# Swaps in an antibody Fv against methyltransferase subunit A

Target, tetrahydromethanopterin S-methyltransferase subunit A from Methanomicrobiales (possibly one domain of it): MADKTSPASGWPLVKGDFHSGDANSCVAVVTMGSHLDEQAICDAGAALCGSCKTENLGLEKVIANVIANPNIRFILLCGTEVKGHLSGQTLRALHEGGVEGGKVVGSQGAIPFIENLDDAAIKRFQAQTEIVDIMESEDLGAIKAKIAELKGKDPGAFGEAPIVVEVKE

Starting binder, an antibody Fv with a VH and a VL chain: VH: EVQLVESGGGLVQPGGSLRLSCAASGYEIAFFNTHWVRQAPGKGLEWVGYNGVIKGSSNYNEKFKGRFTISSDKSKNTAYLQMNSLRAEDTAVYYCSRSGITRYLRYWGQGTLVTVSS VL: DIQMTQSPSSLSASVGDRVTITCRASQAIGDDLAWYQQKPGKAPKLLIYSASQLFTGVPSRFSGSGSGTDFTLTISSLQPEDFATYYCQEYYGGRATFGQGTKVEIK

This is the structural model for those sequences.
């Protein structure tokens, strides 16, 4: 049913805090500051699972990996926010309002400045994906159930080529 | 800034046809779903249908299927509502709206009035 | 097709009142429900999506709750600018069905 495409060569491009699963999955999972079983989450059907602890570089790493894989259409937020950073709130704000003067519009995080993503990358992120927010939940059963639900809604690949951006470590 | 501007409303006789336009700016319509929603005077919102990001994907309120067609022109960044065999009960303000994959309607135009009367 | 039924059809309330509006779906829709506010002569505005998620810029006195078939929009302390008509809308299936609306009037 859902059409799929190949991610950018070498995907995921930004490694570090991520496990990868089925590259054809439409779901990426972001665990915020929680330490969850990322392999179990990927085995449950996520294309990508990792933490996002900061509202600047952490966000950029998530987005870089997502837009490099046009199959990813949903970003599932779970786990607990890191105090003072609010990276999940900032990711939602970025999706809703973008940036002005390099700063994420509507972010309540401490340092919500985006330096490594240009306007094209941000617009691609906004168009390619929808945010699904179950933050504060660390319940693996609930996370797996939401992955299955979202995979049932898979619209197929975005229909544009992967975007490759560099995010410095 | 995302903006949607409807045009093409006006007076039309019963049995007539009319094409409404929804000019989009601040985004590319090819990447989102464009919905039409109408509101008869003093009445509630009534969803007409959408034409979508997934090619060949569209869905209509069965009430209008066969009479109303939603289309888009990527080169003009404009969506259209073609209305045929118009009736007096089609008199309404017609709004266009944008949704993503999840079909809640975040952005709306100002609406254009269609009056079907002899 | 999914039918959305709002209650009440209208209500009168005073500034400062707690207002509750309900919406019932004819079948389970998970949390695929949005709420809109519409003032006379204006386009609707999104208030809440995913049943309970407050859209950016919407005052915190608005809240949504529910899942499955029964949903609630609450205004904790009604303000003069909140007199409007409110609509729920499902987006569970391939459709976007609205409830009939609830008019909130000043007492």
């Amino acid at each position: 049913m859902a059409d799929k495409t190949s991610p950018a060569s070498g995907w995921p491009l930004v490694k570090g805090d991520f496990h990868s699963g089925d590259a054809n999955s439409c779901v990426a999972v972001v665990t915020m500051g929680s330490h969850l079983d990322e392999q179990a989450i990927c085995d449950a059907g996520a294309a990508l699972c990792g933490s996002c602890k900061t509202e600047n570089l952490g966000l950029e790493k998530v987005i870089a990996n997502v837009i490099a894989n046009p199959n990813i259409r949903f970003i599932l937020l779970c786990g607990t926010e890191v105090k003072g950073h609010l990276s999940g709130q900032t990711l939602r704000a970025l999706h809703e309002g973008g940036v002005e003067g390099g700063k994420v519009v509507g972010s309540q995080g401490a340092i919500p400045f985006i330096e490594n993503l240009d306007d094209a990358a941000i617009k691609r992120f906004q168009a390619q994906t929808e945010i699904v927010d179950i933050m504060e939940s660390e319940d693996l059963g609930a996370i797996k159930a939401k992955i299955a639900e979202l995979k049932g809604k898979d619209p197929g690949a975005f229909g544009e080529a992967p975007i490759v951006v560099e995010v410095k470590e | 800034e995302v903006q949607l501007v409807e045009s093409g409303g006006g007076l039309v006789q019963p049995g007539g046809s009319l094409r409404l336009s929804c000019a989009a700016s601040g985004y590319e319509i090819a990447f989102f779903n464009t919905h039409w929603v109408r509101q008869a005077p003093g009445k509630g919102l009534e969803w007409v249908g959408y034409n979508g990001v997934i090619k060949g994907s569209s869905n209509y309120n069965e009430k209008f299927k066969g009479r109303f067609t939603i289309s888009s022109d990527k080169s003009k960044n404009t969506a259209y509502l073609q209305m045929n065999s118009l009736r007096a009960e089609d008199t309404a303000v017609y709004y266009c709206s944008r949704s993503g994959i999840t079909r809640y309607l975040r952005y709306w135009g100002q609406g254009t009035l269609v009056t079907v009367s002899s | 097709d999914i039918q959305m039924t709002q209650s009440p059809s209208s209500l009168s309330a005073s500034v400062g009142d707690r207002v509750t509006i309900t919406c019932r779906a004819s079948q389970a829709i998970g949390d695929d429900l949005a709420w809109y506010q519409q003032k006379p002569g204006k386009a609707p505005k999104l208030l809440i999506y995913s049943a309970s998620q407050l859209f950016t810029g919407v005052p915190s006195r608005f809240s949504g709750s529910g899942s499955g078939t029964d949903f609630t929009l609450t205004i904790s302390s009604l303000q003069p600018e909140d007199f409007a008509t409110y609509y729920c809308q499902e987006y569970y299936g391939g459709r976007a069905t609205f409830g009939q609306g609830t008019k909130v009037e000043i007492k």

Residues are numbered sequentially along each chain. The target belongs to a methyl-transferring enzyme complex of methane-producing archaea.

The site mixes helices, strands and loops. Its helices offer Q89, R92, A93, E96, K123, Q126, A127, K146, E149 and K153; its strands offer F74, E130 and D133; its loops offer R73, G106, P155, F158 and E160. Acids and bases therefore sit beside small nonpolar patches.

In the starting model, VH F31 rests against target F158 and E160, VH F32 against A127, and VH I101 against R73, F74, E130 and P155. On the other chain, VL Y49, Q53 and T56 hydrogen-bond around R92 and E96, while VL D32 pairs with K153.

Everything here is computed: a structure prediction model's interface score, not a laboratory assay, settles each verdict, and the structures are models too. Each mutant is built on the current lead, which at first is the starting binder.

## VH F31Y + VH R106L + VL Q53N

Problem: Three swaps are made together. In CDR-H1, VH F31 packs against target F158 and E160. In CDR-H3, VH R106 contacts E96 and hydrogen-bonds to its backbone. In CDR-L2, VL Q53 hydrogen-bonds to R92. Would this mutant lose grip on the target?

Solution: No, its predicted grip stays about the same, and the current lead is kept. VH Y31 adds a hydrogen bond to E160 and reaches A127, while VH L106 finds no lasting partner and VL N53 only grazes D133. VH Y107 now hydrogen-bonds to the backbone of E96. Gains and losses may cancel, but the trio cannot be separated.

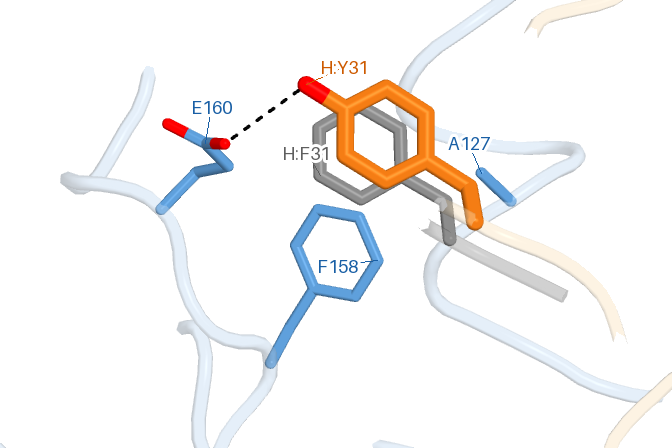
VH F31Y with target A127, F158 and E160; the old side chain is gray, the new one orange and the target's residues blue. In every panel, a dashed line is a polar contact in that particular model; the text follows the consensus of the predictions, so the two can differ.

## VH F32P + VH I54F + VH I101V

Problem: All three swaps are in VH. F32 (CDR-H1) packs on target A127, I54 (CDR-H2) on P155, and I101 (CDR-H3) on R73, F74, E130 and P155, with a backbone hydrogen bond to E130. Is this mutant worse at binding than the current lead?

Solution: Yes, far worse by prediction, so the lead stands. The model gives no trustworthy placement for the mutant, so there are no new contacts to read. Proline does remove an aromatic ring at position 32, which may hurt, but the blame cannot be divided among the three.

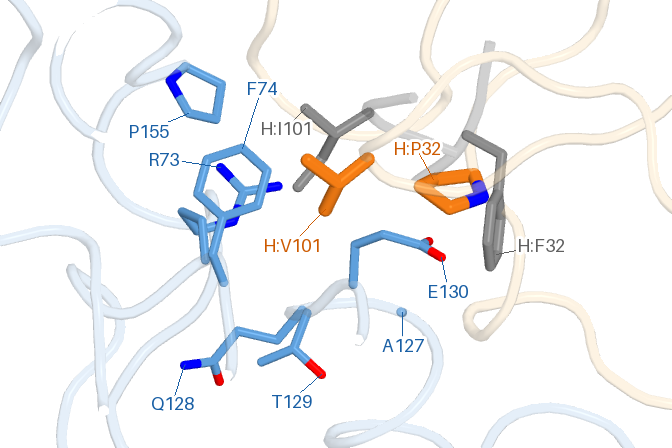
VH I101V and VH F32P, with target R73, F74, A127, Q128, T129, E130 and P155.

## VH I54L

Problem: VH I54, in CDR-H2, packs on target P155. Leucine is an equally greasy side chain with a different shape. Can you tell whether this swap improves or worsens binding?

Solution: Neither; it looks neutral in the prediction, and the lead does not change. VH L54 leans on F158 instead of P155. Nearby, VH K55 gains a hydrogen bond to the backbone of A157, and VH Y107 one to the backbone of E96. One nonpolar contact probably stands in for another.

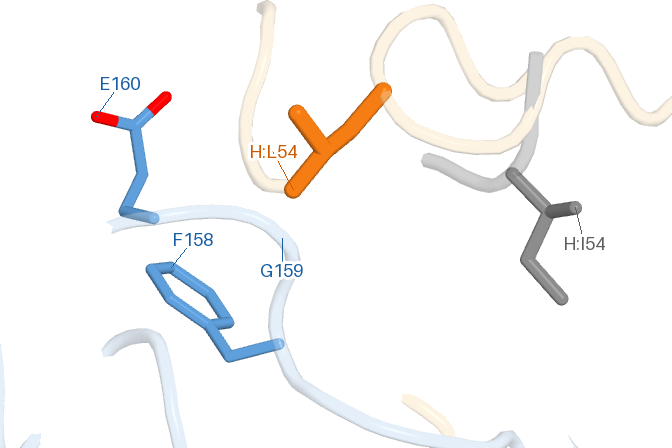
VH I54L with target F158, G159 and E160, the old binder laid onto the new pose.

## VH F32I + VH R106K + VL T56K

Problem: VH F32 packs on target A127. VH R106 contacts E96 and hydrogen-bonds to its backbone, and VL T56, in CDR-L2, also hydrogen-bonds to E96. Does making all three swaps give a better binder?

Solution: No, a far worse one is predicted, and the lead is retained. Again the modelled pose is too uncertain to supply contacts. Isoleucine is nonpolar but not aromatic, so a lost ring at position 32 is one possible cause; the lysines could equally be involved.

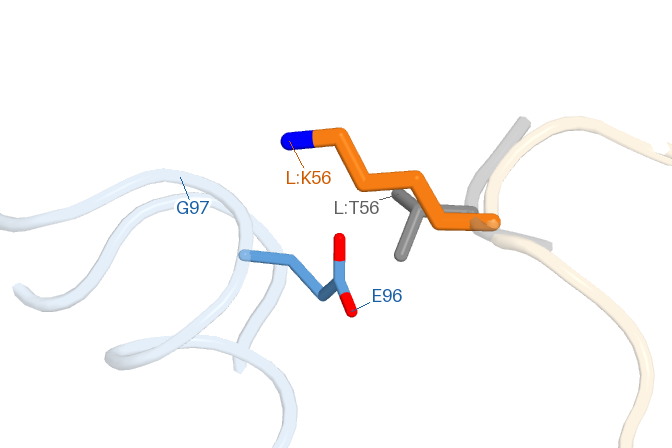
VL T56K with target E96 and G97.

## VL L54I

Problem: VL L54, in CDR-L2, makes only slight contact with target R92. Would changing it to isoleucine cost the mutant its grip?

Solution: No, the predicted grip is about the same, and the swap is not carried forward. The backbone of VL I54 now hydrogen-bonds to R92. Because that bond uses the backbone, the exact side chain probably matters little.

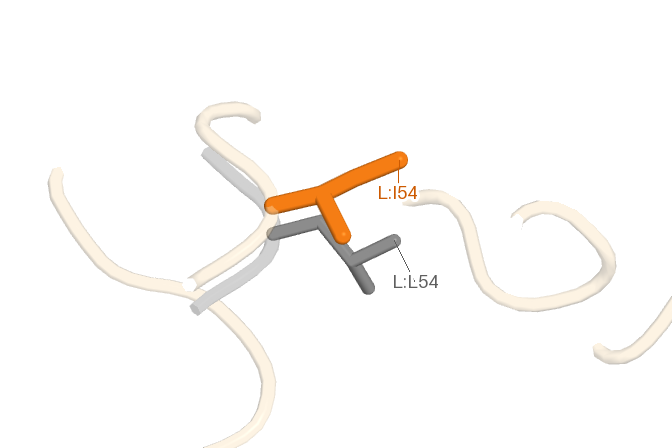
VL L54I, with no target residue close enough to be drawn.

## VH I54W

Problem: VH I54 again, still packed on target P155 in the current lead. This time the replacement is tryptophan, which is much larger and aromatic. Is the mutant worse than the lead?

Solution: No, the two are predicted to be comparable, and the lead stays. VH W54 settles on F158, much as leucine does. VH Y104 gains a hydrogen bond to E130, and VH Y107 one to the backbone of E96. The contacts do not explain why these additions bring no benefit.

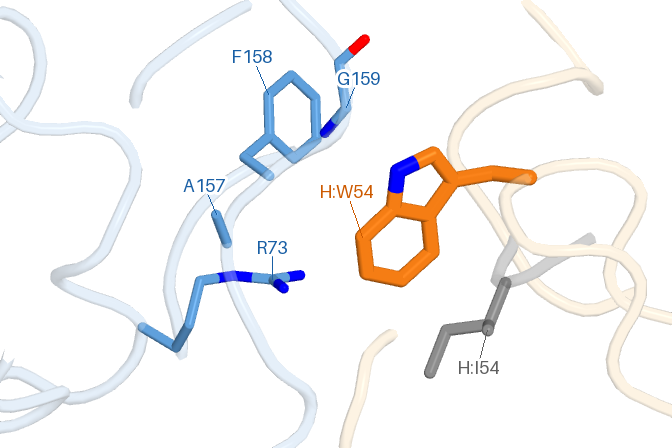
VH I54W with target R73, A157, F158 and G159, the old binder laid onto the new pose.

## VL F55R

Problem: VL F55, in CDR-L2, packs on target E96, an aromatic ring against an acid. Arginine puts a positive charge there. Does the swap improve or worsen binding?

Solution: It improves it, by prediction, and VL F55R becomes part of the current lead. Oddly, VL R55 itself settles on no partner; instead VH R106 forms a salt bridge with E96. A likely reason is that a positive charge suits this acidic neighborhood better than a greasy ring, even without a fixed contact.

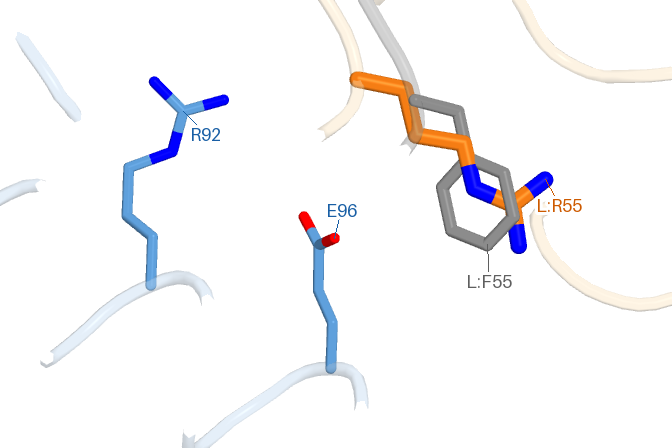
VL F55R with target R92 and E96.

## VH K55R

Problem: VH K55, in CDR-H2, packs on target P155. Arginine keeps the positive charge but is bulkier. Does this make the binder a better one?

Solution: No, a worse one in the prediction, so lysine stays. VH R55 merely brushes P155 and G156. The bulkier group may fit less snugly against the proline, though such a small change in contact is thin evidence.

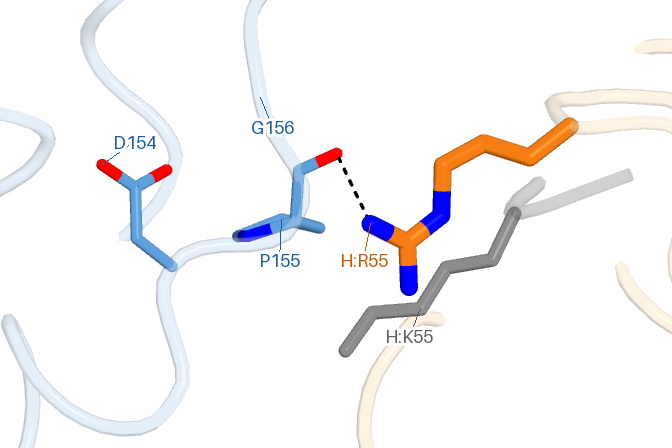
VH K55R with target D154, P155 and G156, the old binder laid onto the new pose.

## VL T56F

Problem: VL T56, in CDR-L2, hydrogen-bonds to target E96. Phenylalanine cannot make that side-chain bond but offers a broad nonpolar surface. Would the mutant lose grip?

Solution: No, its grip is predicted to hold level, and the lead is unchanged. VL F56 packs on Q89, A93 and E96, and VL R55 now forms a salt bridge with E96, but VL Y49 gives up its hydrogen bond to R92. New packing probably offsets lost polar contacts.

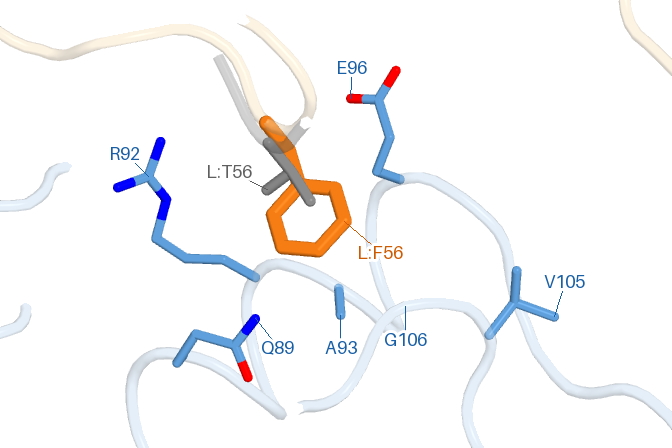
VL T56F with target Q89, R92, A93, E96, V105 and G106.

## VH F31Y + VH S57K + VL Q53N

Problem: VH F31 packs on target A127, F158 and E160 in the current lead. VH S57, in CDR-H2, has no lasting contact, and VL Q53 hydrogen-bonds to the backbone of D133. Is the mutant with all three swaps worse than the lead?

Solution: No, it is predicted to be better, and all three swaps join the lead. VH Y31 keeps its packing and adds a hydrogen bond to E160. VL N53 keeps its bond to the D133 backbone and adds one to the D133 side chain. VH K57 still touches nothing steadily. The added polar contacts may help, but no single swap can be credited.

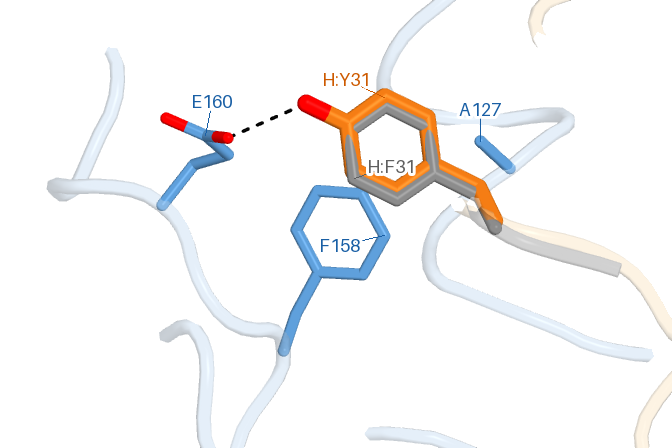
VH F31Y with target A127, F158 and E160.

## VL L54N

Problem: In the current lead, the backbone of VL L54 hydrogen-bonds to target R92. Asparagine replaces a greasy side chain with a polar one. Does this improve or worsen binding?

Solution: Neither; the predicted effect is neutral, and leucine remains. The backbone bond to R92 persists. As with isoleucine, the side chain seems to matter little when the backbone makes the contact.

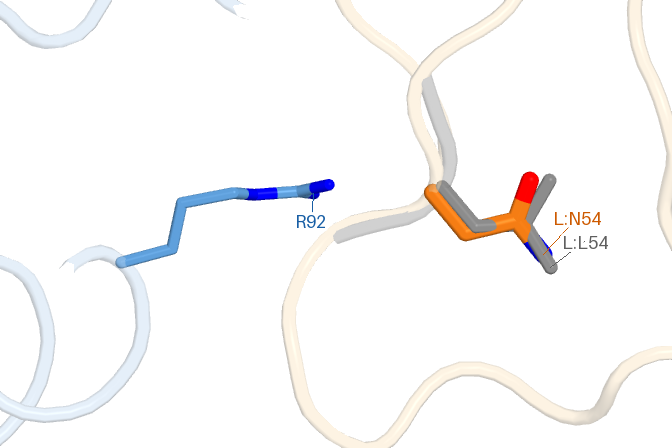
VL L54N with target R92.

## VH I101E

Problem: VH I101, in CDR-H3, packs on target R73, F74, E130 and P155, and its backbone hydrogen-bonds to E130. Glutamate could pair with R73. Does the swap make this a better binder?

Solution: No, a far worse one is predicted, and isoleucine stays. The salt bridge with R73 does form, and the backbone bond and P155 packing survive. However, contact with F74 is gone, and VH T102 trades its backbone bond to E130 for packing. A negative charge in a partly greasy spot beside E130 is probably costly.

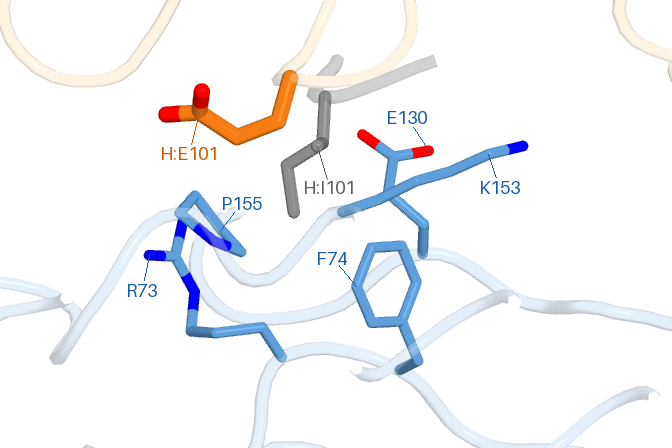
VH I101E with target R73, F74, E130, K153 and P155.

## VH F32N

Problem: VH F32, in CDR-H1, packs on target A127. Asparagine is smaller and polar, and here it is the only swap. Would the mutant lose grip?

Solution: Yes, its predicted grip loosens greatly, and the lead keeps phenylalanine. VH N32 has no lasting contact with the target. The likely reason is the loss of an aromatic, nonpolar surface against the alanine.

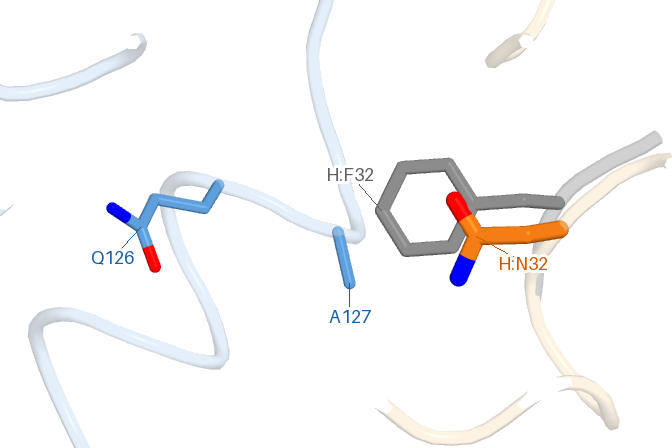
VH F32N with target Q126 and A127.

## VH G100K

Problem: VH G100, in CDR-H3, has only a faint contact with target E130. Lysine adds a long, positively charged chain near that acid. Is the mutant worse than the current lead?

Solution: Yes, worse by prediction, so glycine stays. VH K100 gains plenty: hydrogen bonds to H95 and to the backbones of Q126 and T129, plus packing on E130. Yet VH Y107 loses its bond to the E96 backbone, and the VL T56 backbone loses its bond to E96. Those losses may outweigh the gains, but the contacts alone do not settle it.

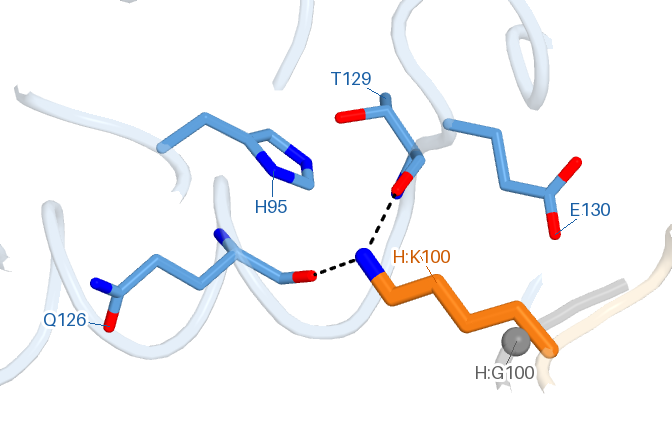
VH G100K with target H95, Q126, T129 and E130.

## VH R106A

Problem: VH R106, in CDR-H3, packs on target E96 and forms a salt bridge with it. Alanine removes both the charge and the reach. Does binding improve or worsen?

Solution: Neither; the prediction is neutral, and the lead keeps its arginine. VH A106 makes no lasting contact. The salt bridge apparently adds little here, perhaps because other binder residues also hold E96.

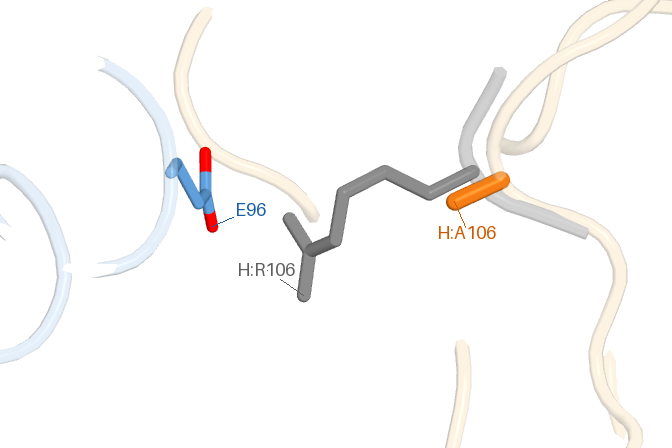
VH R106A with target E96.

## VH K55F + VH G100N + VL R95D

Problem: In the current lead, VH K55 has no lasting contact, VH G100 lightly touches target E130, and VL R95, in CDR-L3, touches nothing steadily. Do the three swaps together make a better binder?

Solution: No, the mutant is predicted to be no different, and the lead is unchanged. VH F55 grazes R73, VH N100 hydrogen-bonds to the backbones of Q126 and T129, and VL D95 stays idle. VH I54 now packs on F158 and VH T102 on E130, while VH I101 loses its packing on E130. These shifts may balance out, and the swaps cannot be judged singly.

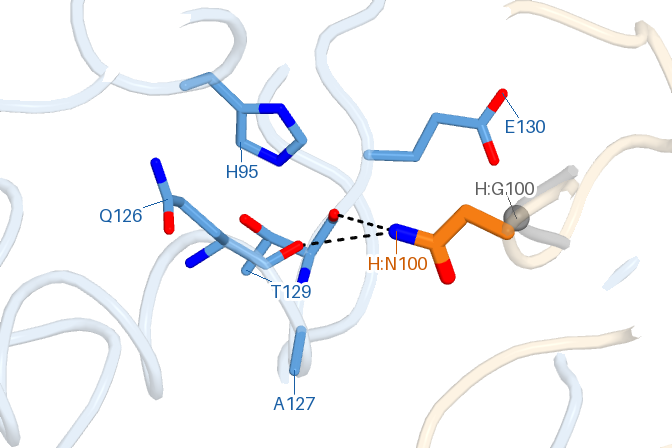
VH G100N with target H95, Q126, A127, T129 and E130.

## The resulting binder

The overall best is the lead carrying VH F31Y, VH S57K, VL Q53N and VL F55R. It is predicted to bind better than the starting binder, with a confidently modelled interface.

Best binder, VH and VL: VH: EVQLVESGGGLVQPGGSLRLSCAASGYEIAYFNTHWVRQAPGKGLEWVGYNGVIKGKSNYNEKFKGRFTISSDKSKNTAYLQMNSLRAEDTAVYYCSRSGITRYLRYWGQGTLVTVSS VL: DIQMTQSPSSLSASVGDRVTITCRASQAIGDDLAWYQQKPGKAPKLLIYSASNLRTGVPSRFSGSGSGTDFTLTISSLQPEDFATYYCQEYYGGRATFGQGTKVEIK

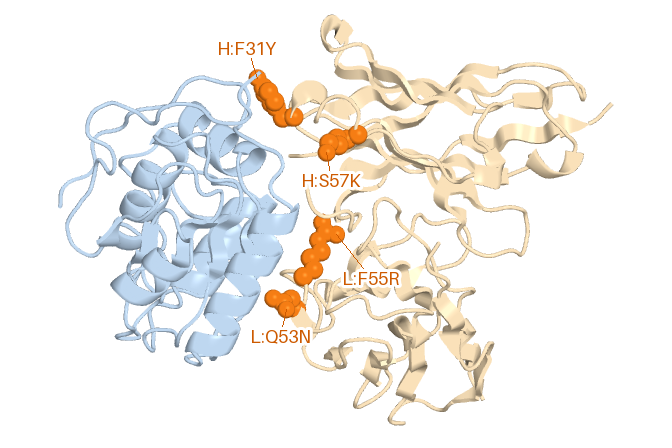
The whole complex, target pale blue and binder pale orange, with the side chains that differ from the start as orange spheres.

## What this target wants from a binder

The predictions favor an aromatic side chain at VH 32, against target A127. Asparagine alone is far worse there, and the groups containing proline or isoleucine also fail, though those groups prove less. VH 101 favors a nonpolar side chain facing R73, F74, E130 and P155: glutamate is strongly disfavored despite its salt bridge, while valine was seen only within a failing group.

Around E96, the clearest gain comes from arginine at VL 55. A positive charge is not needed everywhere nearby, since VH R106 can become alanine without a predicted cost. VL T56 tolerates phenylalanine; lysine there appeared only in a failing group.

Tyrosine at VH 31 can meet E160 while still packing on F158, and asparagine at VL 53 can meet D133. Both arrived alongside VH S57K, and both looked neutral in an earlier group, so their individual value remains open.

Some positions are forgiving. VH 54 accepts leucine or tryptophan, and VL 54 accepts isoleucine or asparagine, with little predicted change. Others call for restraint: arginine at VH 55 and lysine at VH 100 are each predicted to hurt, the latter despite its many new contacts. The predictions therefore favor keeping the nonpolar anchors at VH 32 and 101, placing positive charge near E96, avoiding an acid beside E130, and not counting a new bond as a gain until its effect on its neighbors is clear.